# Designing a nanobody against a Clp protease N-terminal domain

The target is a Clp protease N-terminal domain-containing protein from Mycobacteriaceae.

Target sequence: MFERFTDMGRRAVVISQQEARALAQKQIGPLHLLLGVLMAENGTAGPVLASLGVEPEGIRRAAVAKYGTDDVDDHELRRPGVADTEGHIPFAEETKKAMEHSLRESLGLDHTYIGTEHLVLGLLTDDSPEVGDVLAGLGAQPQAVRDAVLVRLGGDPAEP

Starting nanobody, numbered sequentially along the chain: QVQLVESGGGLVQAGGSLRLSCAASGIDSDFFMMAWYRQDPGKQRALVARIFILGFAIYDDSVKGRFTISRDNAKNTVHLQMNSLKPEDTAVYYCNAIVIQTLEEYWGQGTQVTVSS

Predicted structure:
Amino acid sequence: MFERFTDMGRRAVVISQQEARALAQKQIGPLHLLLGVLMAENGTAGPVLASLGVEPEGIRRAAVAKYGTDDVDDHELRRPGVADTEGHIPFAEETKKAMEHSLRESLGLDHTYIGTEHLVLGLLTDDSPEVGDVLAGLGAQPQAVRDAVLVRLGGDPAEP
Amino acid sequence: QVQLVESGGGLVQAGGSLRLSCAASGIDSDFFMMAWYRQDPGKQRALVARIFILGFAIYDDSVKGRFTISRDNAKNTVHLQMNSLKPEDTAVYYCNAIVIQTLEEYWGQGTQVTVSS
């Protein structure tokens, strides 16, 4: 039964919001969560992605291209003077689904935690091809990422 | 300020039912998990059931088929329908919430469930 995020799973989630905010984007999208997974460097999945040539800037460029920094609707809803509502950027529906899939991946592996490995597996679901398409465009085929993560899980203890 | 308020506990005969409720207020997020934990005397709190905002639910094996967790997102309320209660279900039950953006964790004050044989 799920009980906690690992420390690196937590860091990935925190970084995803930080990156969405830094890119002036209205929602935390799947690419922001992927970026958080990569930048949680002591996690299981980050080194796998890096070994396949995935770099943070490539994901950032994809997030800018895909989500846009010219989304006026989100800007107007987050006007100056509403600091309490600017404390959290909402998750996109696709990101919520990816995190739910991450829990299902953890349960399917008989794990009681969510780490960066589960987050990336949840992001690679067939229901949302966005992350897989970006990774493929960066030269990291989605199946190769999934396979490498699963191999790493077979040999590694829970990440910190 | 976040507050979780449990209700619905009490004394019930074995085989009976109870419905626990937990109302959450002050959560500044549209994405948080809610759960019920139990605590037996001298033990750590143990997860009974958890529900995500999208309705996916998980259960401890000991309660599968007897307990159902549900949530009303409009009211930020979570419920635990407890059917076919057994004396071993006797515990203090705590509502729990985790805000996903920050992973901040919040607890209610607990409600006693007592199942008499």

All structures, and all verdicts on whether binding strengthens, weakens or holds, are computed rather than measured.

## Round 1

In the binder, CDR1's D30 forms a salt bridge with target K96, and CDR2's F52 rests against target E100 and L103. What does D30E+F52G do?

Result: Predicted affinity falls sharply, and no reliable binding pose emerges. Glutamate keeps the charge while glycine removes a whole ring, making F52G the likelier cause, though the pair is not separated.

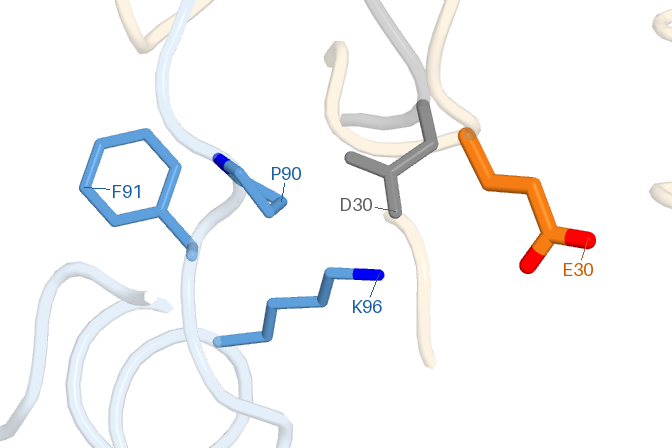
D30E near target P90, F91 and K96, with the old side chain gray, the new one orange and target residues blue. In every panel, a dashed line is a polar contact in that particular model; a bond that most other predictions lack is treated as absent in the text.

## Round 2

Binder F31, in CDR1, lies against target F91, K96 and M99. How does F31M+F52G fare?

Result: It ranks far lower, with no dependable pose. Two aromatic rings go at once, and either loss could be responsible.

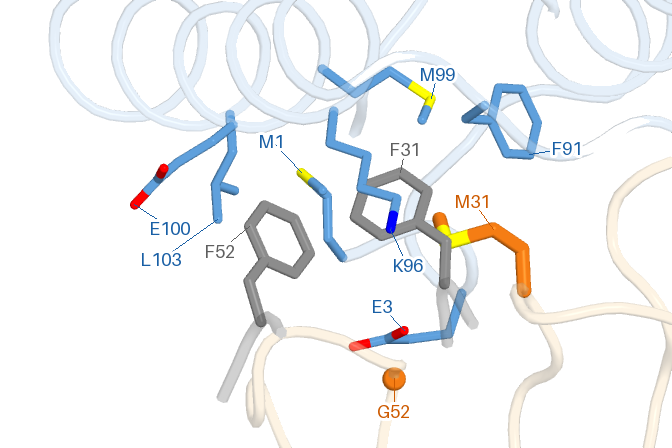
F31M+F52G with target residues including F91, K96, M99, E100 and L103.

## Round 3

Binder I100, in CDR3, contacts target F91 and M99. Does I100L matter?

Result: Predicted affinity is essentially unchanged, so the start remains the working design. Leucine leans on target F5 instead, apparently trading one hydrophobic contact for another of similar value.

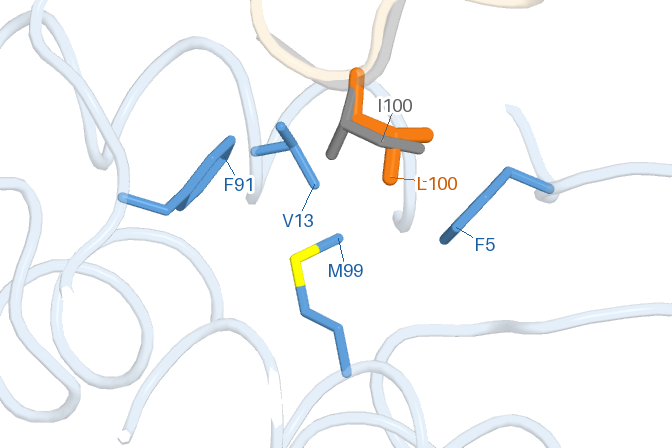
I100L among target F5, V13, F91 and M99.

## Round 4

Binder L54, in CDR2, lies along target K96, K97 and E100, while F31 meets target F91, K96 and M99. What follows from F31Y+L54Y?

Result: The variant ranks lower, and its placement is uncertain. A hydroxyl may sit poorly at 31, or a ring may crowd 54; the effects cannot be separated.

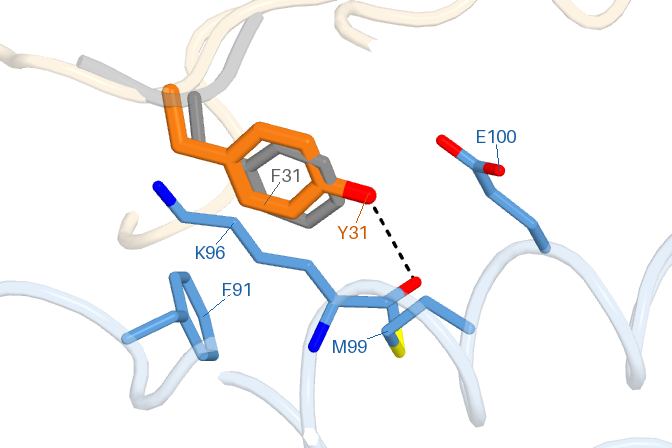
F31Y beside target F91, K96, M99 and E100.

## Round 5

What happens with F31G alone, which removes the binder ring facing target F91, K96 and M99?

Result: Predicted affinity falls steeply, with no trustworthy pose. The starting design seems to depend on this ring, though glycine may also loosen the loop.

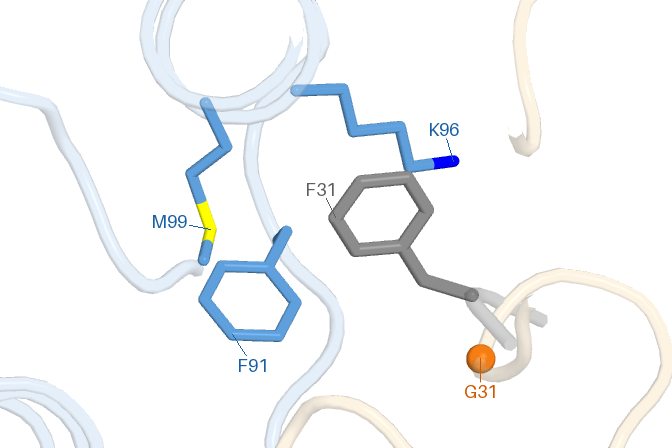
F31G laid onto the earlier design's pose, near target F91, K96 and M99.

## Round 6

F31Q offers the same target residues a polar amide. How does it compare with the working design?

Result: It ranks far lower and cannot be placed reliably. An amide is probably a poor partner for nonpolar F91 and M99. Together, the variants at 31 suggest a preference for a large, nonpolar ring.

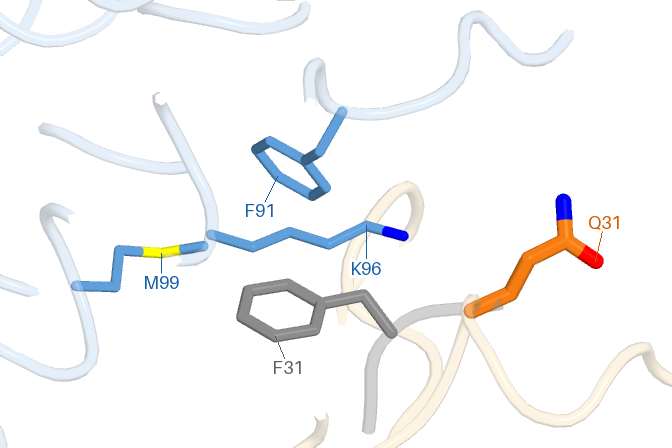
F31Q near target F91, K96 and M99.

## Round 7

Binder D30 pairs with target K96, while E104, in CDR3, has no steady target contact. What is the effect of D30E+E104R?

Result: Predicted affinity rises greatly, and this becomes the working design. E30 keeps the salt bridge, and binder R104 grazes target R10. Binder F32 now reaches target F5 and M99, and I53 reaches K96. Meanwhile, binder F31 leaves target F91 and M99, and I58 leaves F2.

This repacking may be the benefit, since bringing two arginines together hardly explains it. Neither substitution can take sole credit.

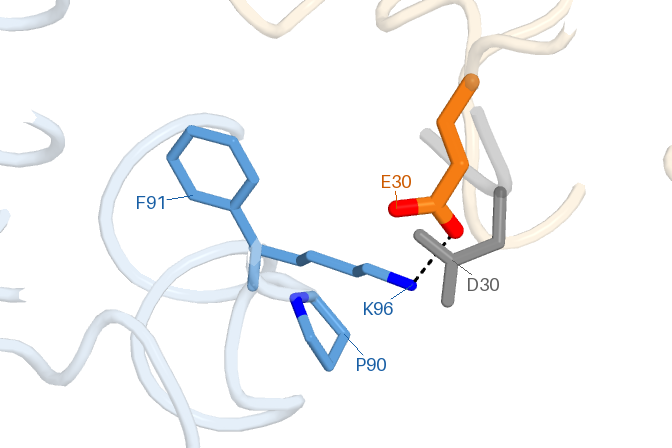
D30E beside target P90, F91 and K96.

## Round 8

Binder I58, in CDR2, only brushes target M1, whereas binder L103, in CDR3, sits against target F5, R10 and V13. Where does I58L+L103G rank?

Result: Far lower, with no convincing pose. Removing the well-packed leucine probably costs more than the conservative swap at 58, although neither is tested alone.

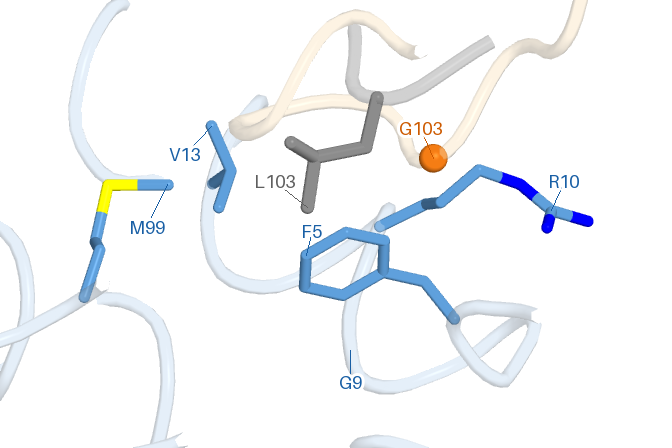
L103G laid onto the earlier design's pose, near target F5, G9, R10, V13 and M99.

## Round 9

Binder E30 forms a salt bridge with target K96. What does E30T bring?

Result: A large fall in predicted affinity, and no reliable pose. Threonine is short and neutral, so it cannot pair charges with the lysine. This design appears to need an acid here.

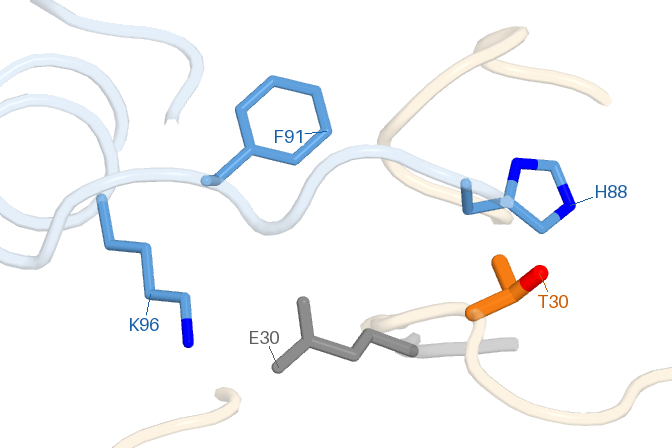
E30T laid onto the earlier design's pose, near target H88, F91 and K96.

## Round 10

Binder F56, in CDR2, now makes only glancing contact with target E100. How does F56S perform?

Result: The variant ranks far lower, and its pose is unresolved. So light a contact does not explain so large a loss.

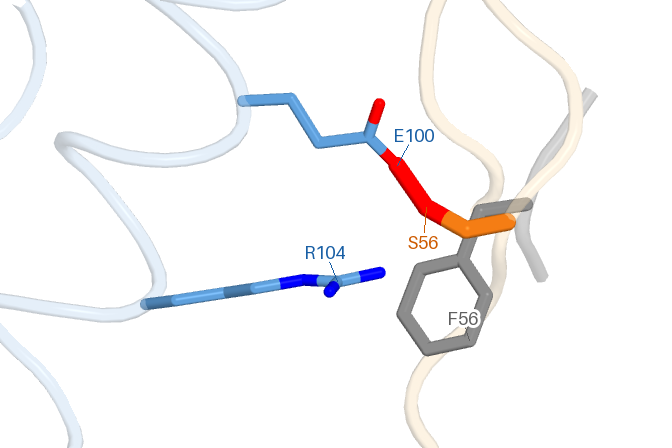
F56S near target E100 and R104.

## Round 11

Binder F52 rests on target L103. What happens with F52V?

Result: Predicted affinity falls heavily, leaving no dependable pose. Valine is hydrophobic but may be too short to reach the target helix. Both variants containing F52G also rank far lower, consistent with a need for bulk.

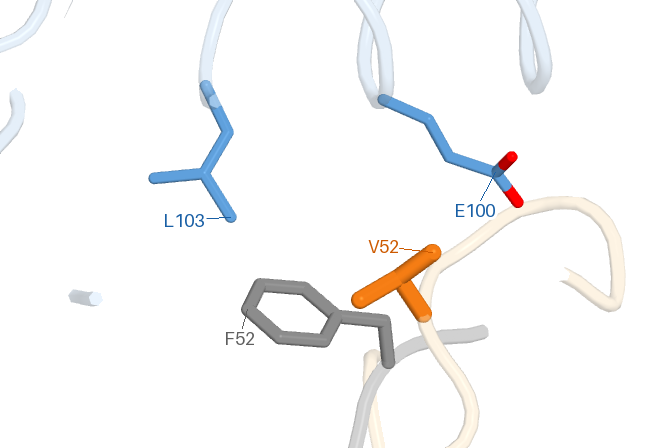
F52V near target E100 and L103.

## Round 12

Binder S29, in CDR1, has no steady contact with the target. Does S29G make a difference?

Result: Predicted affinity rises, and S29G joins the working design. G29 skims target H88, while binder L54 loses contact with target E100. These small changes explain little; glycine may let CDR1 adopt a more suitable backbone shape.

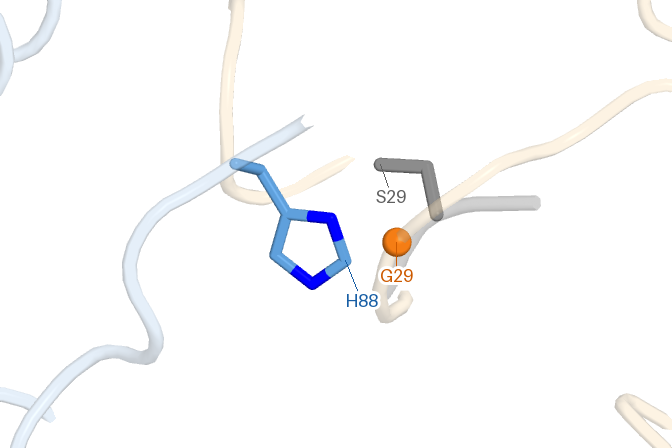
S29G beside target H88.

## Round 13

Binder G29 lightly touches target H88, and T102, in CDR3, lightly touches target R10. What comes of G29P+T102V?

Result: It ranks far lower. The pose shifts, and neither new residue holds a steady target contact. Binder L54 regains target E100 and F56 reaches target L107, evidently without compensating. Proline's rigidity may distort CDR1, but the loss of threonine's hydroxyl could also contribute.

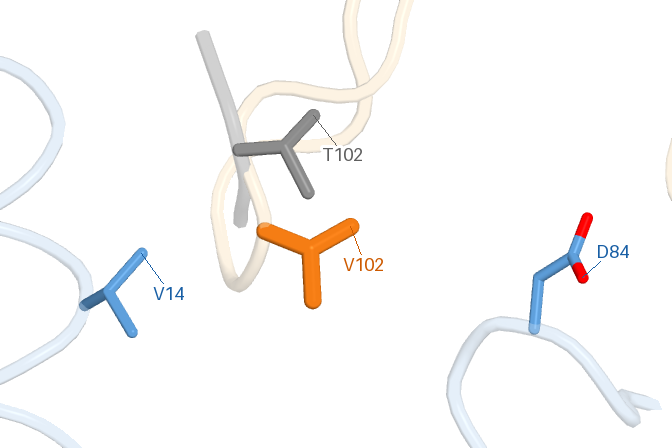
T102V with target V14 and D84.

## Round 14

Binder M33, in CDR1, nestles against target F2. How does M33W compare?

Result: Predicted affinity holds about level, and the working design keeps methionine. W33 only grazes target E3 and F5. Binder Y37 picks up target F2 as I98 loses it, and salt bridges form from binder R50 to target E3 and from binder E105 to target R4. The target's N-terminal segment seems to accept another arrangement with no net gain.

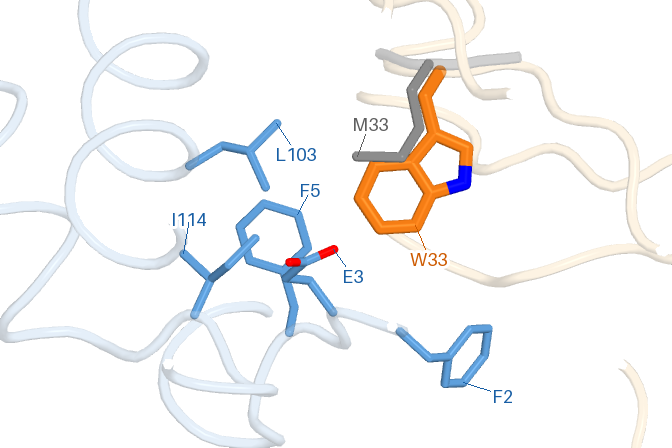
M33W among target F2, E3, F5, L103 and I114.

## Round 15

With G29 in place, binder F56 brushes target E100 and R104. What does F56S do in this setting?

Result: Predicted affinity rises markedly, and F56S is carried forward. S56 hydrogen-bonds to target E100, binder F52 gains contact with the same glutamate, and binder L54 reaches target E93. A small hydroxyl plausibly suits the carboxylate and lets CDR2 settle against the helix.

Yet the same substitution ranks far lower in round 10, where the only difference is serine at 29. Its benefit apparently depends on CDR1, for reasons the contacts do not reveal.

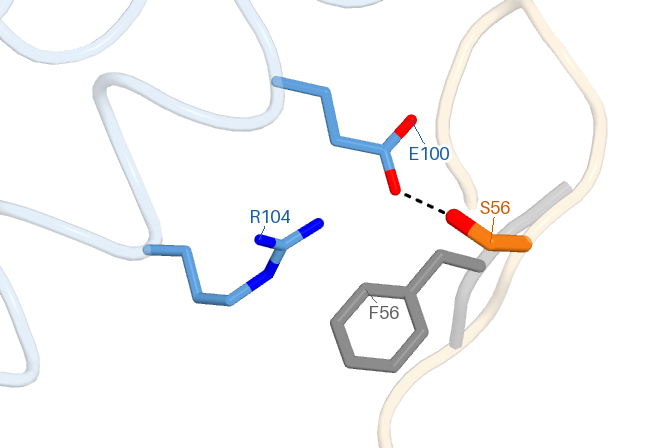
F56S beside target E100 and R104.

## Round 16

Binder D28, in CDR1, lies against target H88 and hydrogen-bonds to it, partly through the backbone. Binder Q101, in CDR3, makes a backbone hydrogen bond to target Q17 and contacts Q17, H88 and F91. How does D28S+Q101D fare?

Result: It ranks lower, so the working design stands. S28 has no steady target contact, and D101 keeps only the backbone bond to Q17. Both shorter side chains give up H88, which likely explains the fall, though their shares are unknown.

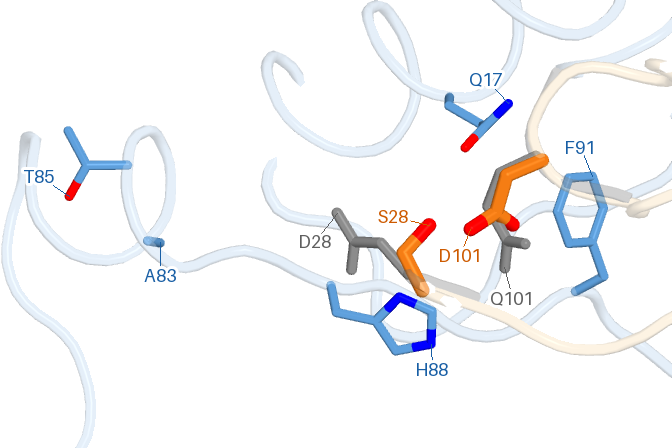
D28S+Q101D with target Q17, A83, T85, H88 and F91.

## The best design

The best design carries S29G+D30E+F56S+E104R. It ranks far higher than the start, and its interface is predicted with confidence.

Final sequence: QVQLVESGGGLVQAGGSLRLSCAASGIDGEFFMMAWYRQDPGKQRALVARIFILGSAIYDDSVKGRFTISRDNAKNTVHLQMNSLKPEDTAVYYCNAIVIQTLREYWGQGTQVTVSS

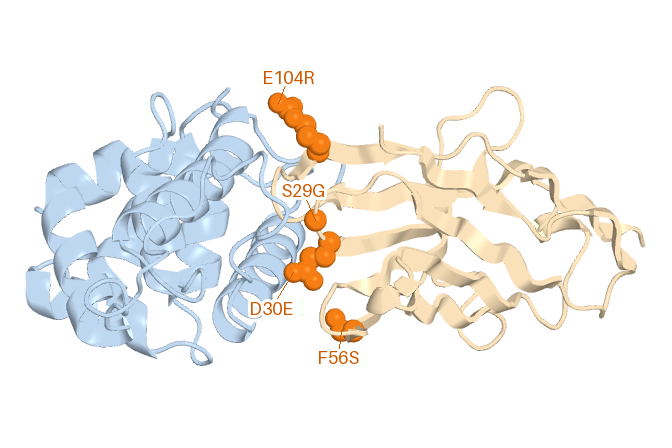
The final complex, with the target pale blue, the binder pale orange and side chains that differ from the start as orange spheres.

## What this target wants from a binder

The predictions favor hydrophobic cover for target F2, F5, V13, F91, M99 and L103. Binder F32, M33, F52, I98, I100 and L103 supply it, with framework L47 on target M1. Position 52 appears to need bulk, as probably does 103, while leucine at 100 and tryptophan at 33 are tolerated without gain.

Around this patch, the predictions favor binder D28 and Q101 at target H88, with Q101 also bonding to Q17. Binder I53 meets target K96, and L54 spans target E93, K96 and K97. Serine at binder 56 suits target E100, but is favored only alongside glycine at 29.

Binder F31 and an acid at 30 are worth keeping: replacing either lowers predicted affinity in earlier designs, although neither is among the final model's steady contacts. Binder R104 is favored only as tested, with E30, and lies close to the like charge of target R10.

The predictions argue against shrinking binder 31 or 52, putting a polar amide at 31, or neutralizing 30. They also disfavor stripping 103, placing proline at 29, and shortening 28 and 101, though these changes are seen only in pairs.